Mutational analysis of a minibinder against a CGNR zinc finger protein

The target was a zinc finger CGNR domain-containing protein from Nocardiaceae, possibly a single domain of it, with the sequence: MDWNWLGDHFALDVVNTVQLQRGTYVELIASAADLQEWAGLQGARVPETIPADADVDRFRLTRDHMLTLLRAVASDMEVPGDSVDHIDDIARRHPVTRRLDLGGGGGVGHVVGTSDPVDAIRARAASAVIDLLNGPDRARLSLCDAPRCGQLFLQDRPNQQWCCSACGNRARAARHHAKEKRGS

Its binding site combined a helical surface with neighbouring strands and loops. The starting design, a minibinder of 67 residues in three helices, had the sequence: GILEELRETMDYIRNHPEAVLPYYHAMHLIRMLLAADISGEDRQIVEDLAAENARLYKAHLARRAAQ

Structure prediction before any mutation:
Amino acid sequence: MDWNWLGDHFALDVVNTVQLQRGTYVELIASAADLQEWAGLQGARVPETIPADADVDRFRLTRDHMLTLLRAVASDMEVPGDSVDHIDDIARRHPVTRRLDLGGGGGVGHVVGTSDPVDAIRARAASAVIDLLNGPDRARLSLCDAPRCGQLFLQDRPNQQWCCSACGNRARAARHHAKEKRGS
Amino acid sequence: GILEELRETMDYIRNHPEAVLPYYHAMHLIRMLLAADISGEDRQIVEDLAAENARLYKAHLARRAAQ
């Protein structure tokens, strides 16, 4: 599994686990083993060990509500109420508390009210999406304009159109090809 | 081009109505097409597909809410 797109923002690391790749919609978290691979790259904010019987369906349900929420906001569309309710319910049942961490854990906090690794991930995801949308990074949330991409990303510069240089190259190549067809 | 991608995306939606991402990808493609200088014939095709996507998306949301 290629995870080189991780690390920009935890909420995006969750929602972009479903992607459009080469014309196909790909589910990157189909099993507990996939979730273990993903979790191993997240650092202290998620459990290092995911049980083999972990409920990945519950992870994907929350991921899909987050995807709905973030895509609607990025597109300036009405946000479905069930997705807001889903995120708010998780945040209420499993709050993430702050703690001082001078040892290098980055102050990631503690998930209250659960020892289940999937619920801990869902709690962190809910907290991250709430912080993203309530904070200044909301204005950076965008959709990639490249052919066959449309991935959510956070702009590093105003008016950035593409999530990465590869997508930009593909978009320029597609524009050039369309001009050649019209010009012939 | 973008219209061909939109048609492919609509075909995917019709065959996989449970998947959430394709509805939003279609919406993204529709916005790009309507902002572009396209023919009146192509604009009508895009508007018809947008209406279909809106209906299928509403049905998708209704199924999710019932779960």

All structures and outcomes described here were predicted computationally, and none was tested by experiment.

On the binder's first helix, Glu5 and Glu8 engaged target Arg148. The second supplied most contacts, including Leu21, Tyr24 and His28, while the third placed Arg64 against target Asp82. Each candidate was made from, and compared with, the best design so far, termed the baseline.

The Tyr24Lys/His25Tyr/Arg31Met variant was predicted to lose much of its affinity. In the baseline's second helix, Tyr24 lay against target Thr68 and Arg71, His25 touched target Leu20, and Arg31 hydrogen-bonded to target Ser75. The candidate could not be placed reliably. A lysine near target Arg71 may have been repelled, but the mutations' effects could not be separated.

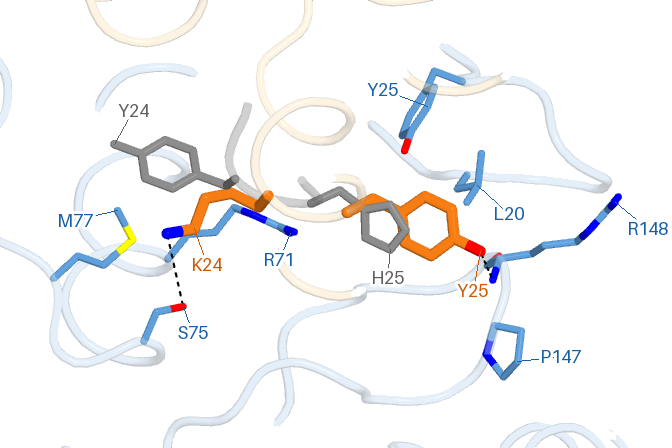
Tyr24Lys and His25Tyr near target Leu20, Arg71 and Arg148, with old side chains in gray, new ones in orange and target residues in blue. Dashes in these pictures mark polar contacts in a single prediction; the discussion ignores those that don't recur across predictions.

For Leu21Ser/Leu61Phe, binding was expected to fall sharply. Binder Leu21 had nestled among target Val18, Gln19, Tyr25, Leu67 and Arg71, whereas serine reached only Tyr25. On the third helix, Phe61 kept the contact with target Pro80 and added Thr68, but the binder lost hydrogen bonds to target Ser75 and Thr68. A small polar residue probably filled the largely nonpolar site at position 21 poorly.

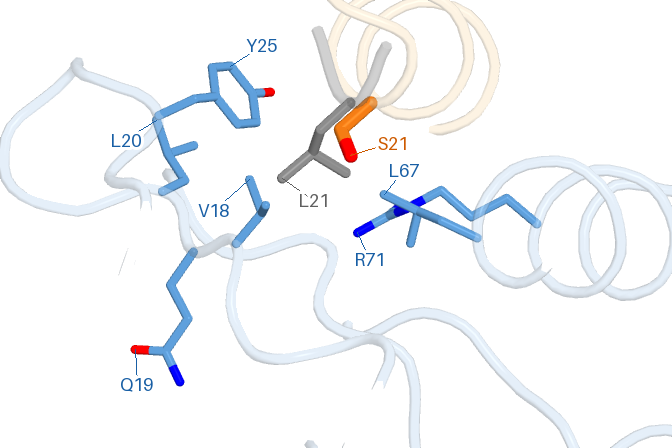
Leu21Ser among target Val18, Tyr25 and Leu67.

After His25Tyr/Tyr57Met, the computed affinity was far lower. Binder His25 had rested on target Leu20, while Tyr57, on the third helix, only grazed target Thr68 and Pro80. No dependable complex emerged, and these modest original contacts did not explain so large a loss.

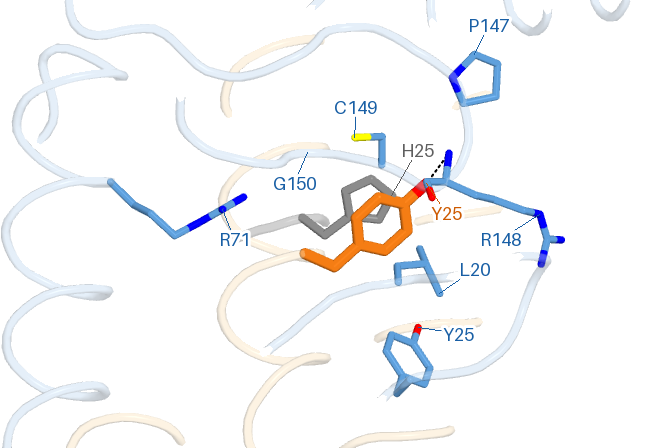
His25Tyr near target Leu20, Arg148 and Gly150.

The Leu21Phe/Tyr57Gln/Arg64Asp variant was modelled as a much worse binder than the baseline. Phe21 retained target Val18, Tyr25 and Leu67 but lost Gln19 and Arg71, and Gln57 found no lasting partner. Binder Arg64 had formed a salt bridge with target Asp82 and hydrogen bonds with Thr68 and Ser83. The shorter, negative aspartate kept none of these, which plausibly contributed to the decline.

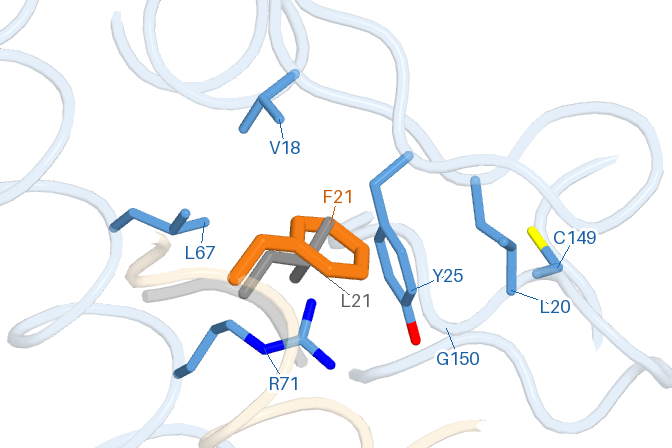
Leu21Phe beside target Val18, Tyr25 and Leu67.

Under Glu8His/Arg31Ile/Leu61Val, predicted binding was far worse. His8 gave up the salt bridge to target Arg148, Ile31 lost the hydrogen bond to target Ser75, and Val61 no longer rested on target Pro80. Binder Met27 and Met32 also lost their packing. A new hydrogen bond from Tyr24 to target Thr68 apparently could not offset losses across all three helices.

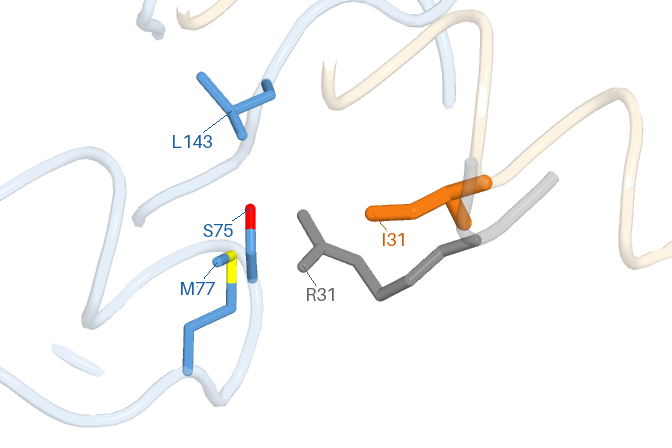
Arg31Ile near target Ser75, Met77 and Leu143.

The Glu5Gln/Leu21His/Arg64Glu variant suffered a large loss of predicted affinity. Binder Glu5 had hydrogen-bonded to the backbone of target Arg148, Leu21 had occupied the patch around target Leu67, and Arg64 had paired with target Asp82. The candidate's position was uncertain, although a polar ring in that patch and an acid facing an acid were both plausible liabilities.

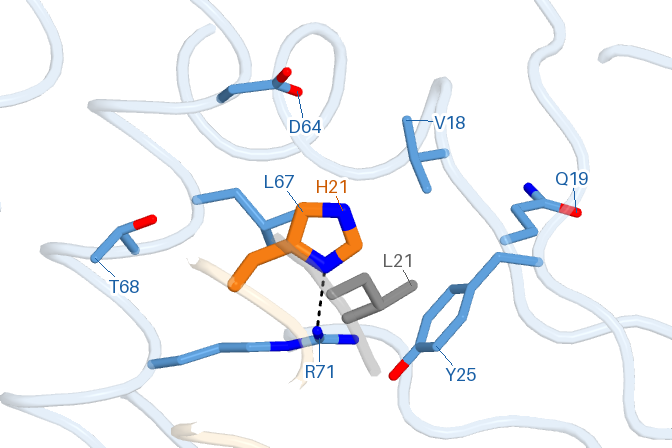
Leu21His among target Val18, Tyr25, Leu67 and Arg71.

For His28Ile/Tyr57Ile, the model expected a steep fall in binding. Binder His28 had lain against target Leu143 while hydrogen-bonding to Asp145 and the Cys144 backbone, whereas Tyr57 was peripheral. An isoleucine side chain cannot form such bonds, which may explain why no convincing complex was found. The starting design thus remained the baseline.

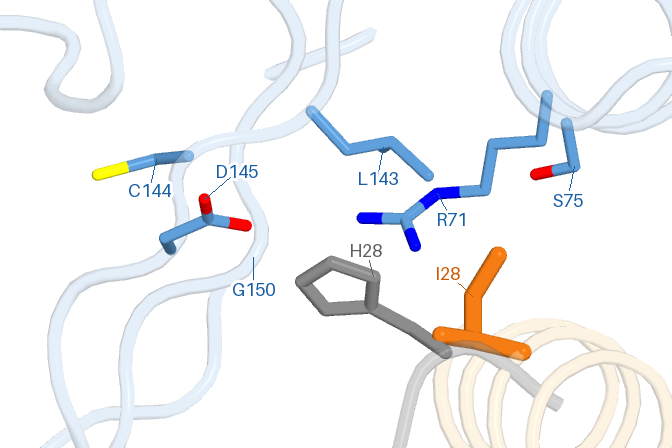
His28Ile beside target Leu143, Cys144 and Asp145.

After Tyr12His/His25Tyr/Met27Trp, the predicted affinity was higher. Binder Tyr25 kept the contact with target Leu20, reached Gly150 and hydrogen-bonded to the Arg148 backbone. Trp27 retained target Met77 and added packing and a backbone hydrogen bond at Ser75. These gains by larger side chains apparently outweighed the contacts lost between position 12 and target Tyr25, and between Leu21 and target Val18 and Gln19. Because His25Tyr had also appeared in two unfavourable candidates, it did not guarantee improvement. All three mutations were carried forward.

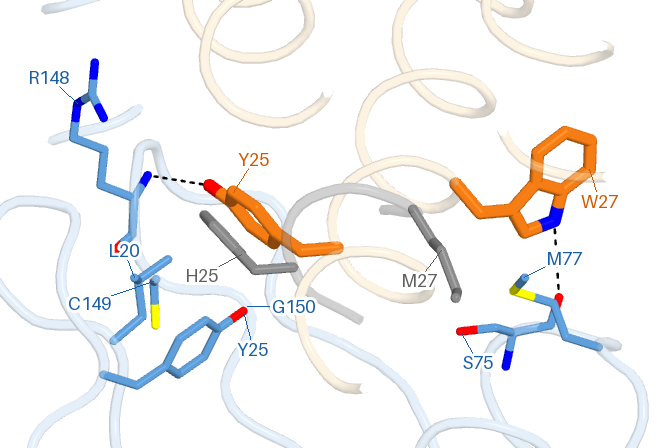
His25Tyr and Met27Trp with target Leu20, Ser75, Met77 and Arg148.

The Tyr23Phe/Arg31Gly variant was predicted to bind far less well than this new baseline. Binder Tyr23 had merely brushed target Met77, while Arg31 now hydrogen-bonded to the backbone of target Ala74. The candidate had no reliable placement. Glycine removed the bonding side chain and may also have destabilised the second helix.

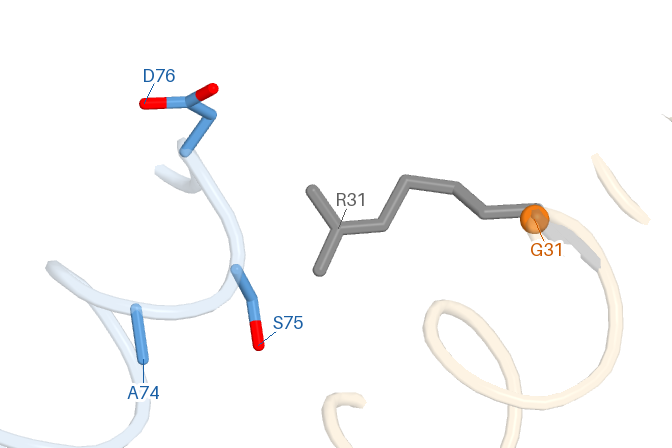
Arg31Gly near target Ala74, Ser75 and Asp76, with the variant superimposed on the earlier design's pose.

Under Asn53His/Leu61Val/Arg64Leu, modelled binding was much worse. On the third helix, His53 stayed as marginal as the asparagine, and Val61 kept target Pro80 but lost Glu78. Leu64 lay against target Asp64 and His65, abandoning the arginine's bonds to target Asp82 and Ser83. Nonpolar contact seemed a poor substitute for these polar interactions.

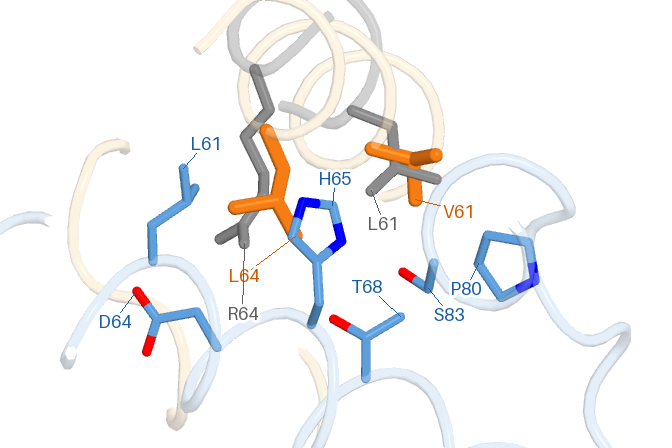
Arg64Leu and Leu61Val near target His65, Pro80 and Ser83, with the old binder superimposed on the new pose.

The Tyr24Phe/Asn53Leu variant gained predicted affinity. Phe24 met the same target residues as the tyrosine, namely Thr68, Arg71, Ala72 and Met77, while Leu53 made no persistent contact where asparagine had skimmed target Met77. The contacts therefore did not explain the gain. Removing a partly buried hydroxyl, or introducing a better helix former, may have helped. Both mutations entered the baseline.

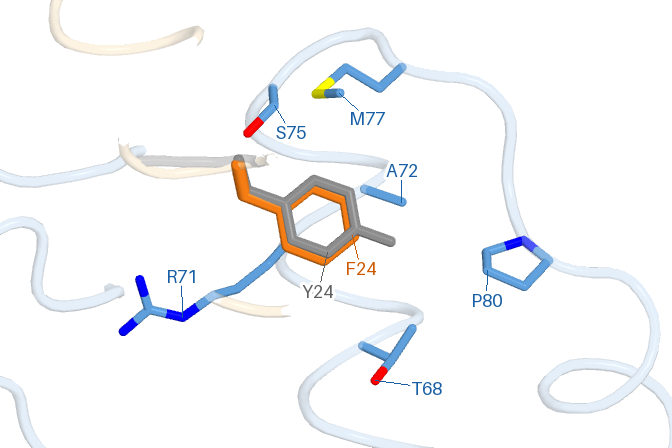
Tyr24Phe among target Thr68, Arg71, Ala72 and Met77.

For Glu5Lys/Glu8Lys, binding was expected to drop greatly. Both glutamates had engaged target Arg148. Lys5 now brought a positive charge close to that arginine, Lys8 lost the salt bridge, and binder Tyr25 lost contact with target Gly150. Disrupted charge complementarity was the likely cause.

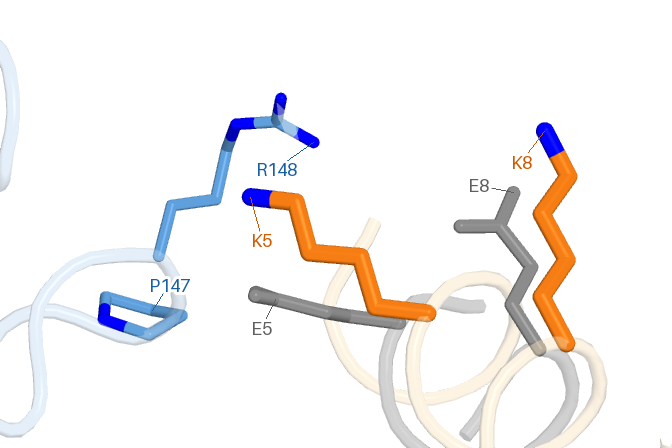
Glu5Lys and Glu8Lys near target Pro147 and Arg148.

After His12Glu/Trp27Gln, the computed affinity was higher. Glu12 lightly touched target Tyr25, where histidine had made no steady contact. Gln27 still lay against target Met77 but gave up the tryptophan's interactions with Ser75. These changes offered no clear reason for the improvement, although they suggested that the large ring was dispensable. Both mutations were retained.

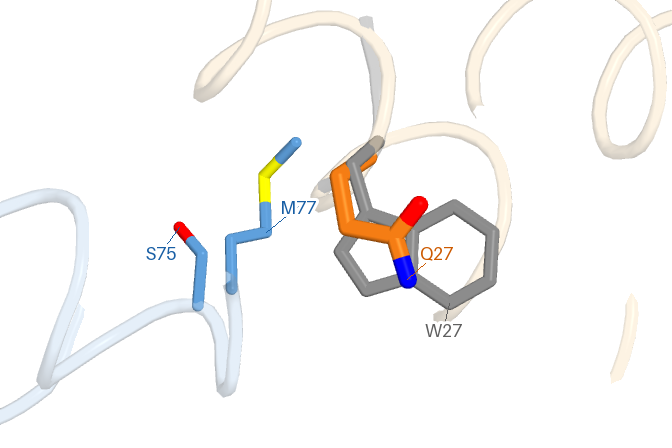
Trp27Gln beside target Ser75 and Met77.

The Phe24Asn/Leu61Lys variant was modelled as a far poorer binder than the baseline. Asn24 kept target Arg71 and Met77 but lost Thr68 and Ala72, while Lys61 exchanged packing on target Pro80 for a salt bridge with Glu78. The added ion pair apparently did not compensate for the lost nonpolar contact.

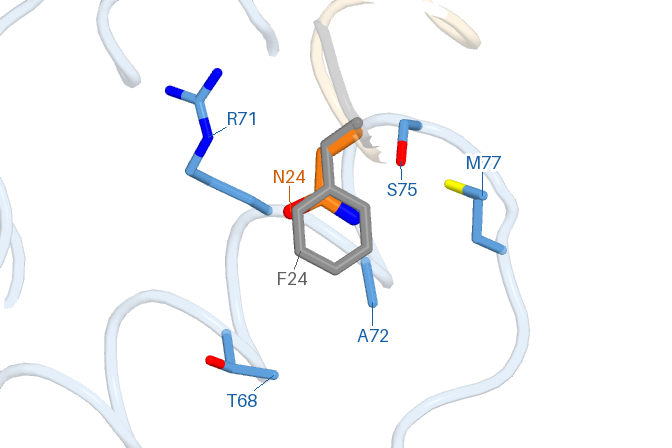
Phe24Asn among target Thr68, Arg71, Ala72 and Met77.

Under Tyr57Phe/Arg64Glu, predicted binding was far worse. By this stage binder Tyr57 rested on target Met77 and Glu78 and hydrogen-bonded to the latter's backbone, while Arg64 still engaged target Asp82 and Ser83. No trustworthy complex was obtained. Loss of the hydroxyl, reversal of the charge, or both could have been responsible.

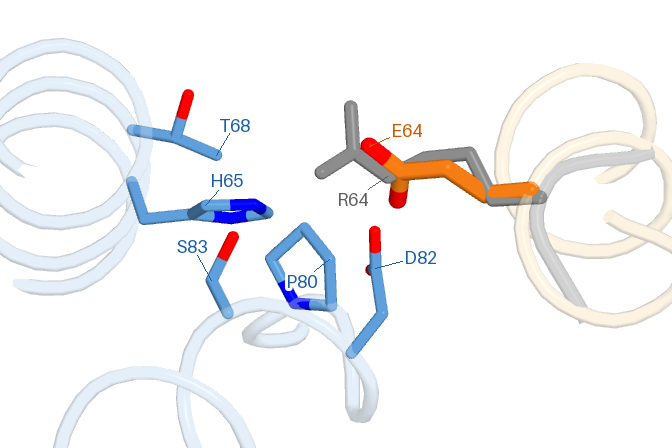
Arg64Glu near target Pro80, Asp82 and Ser83, with the variant superimposed on the earlier design's pose.

The best design overall carried Tyr12Glu/Tyr24Phe/His25Tyr/Met27Gln/Asn53Leu relative to the start. It had a confidently modelled interface and was predicted to bind far better than the starting design. Its sequence was: GILEELRETMDEIRNHPEAVLPYFYAQHLIRMLLAADISGEDRQIVEDLAAELARLYKAHLARRAAQ

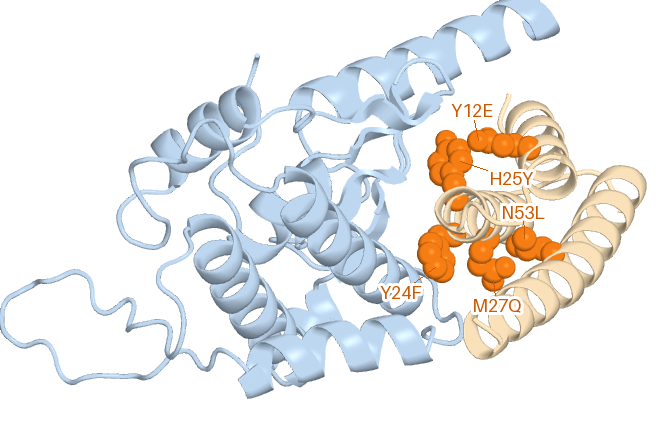
The final complex, with the target in pale blue, the binder in pale orange and side chains differing from the start as orange spheres.

Taken together, the predictions favoured an interface centred on the binder's second helix, although mutations were always combined and individual roles remained inferences. That helix offered a leucine at position 21 to target Tyr25 and Leu67, and an aromatic ring at 24 to target Thr68, Arg71, Ala72 and Met77. Hydrogen-bonding side chains accompanied them: tyrosine at 25 for the backbone of target Arg148, histidine at 28 for target Cys144 and Asp145, and arginine at 31 for target Ala74. Positions 12 and 27 accepted varied chemistry.

On the flanking helices, the predictions favoured glutamates at 5 and 8 facing target Arg148, tyrosine at 57 and leucine at 61 along the target loop from Met77 to Pro80, and arginine at 64 facing target Asp82. They argued against reversing these charges, placing small or polar residues at 21 or 24, and removing the hydrogen-bonding side chains at 28, 31 or 57.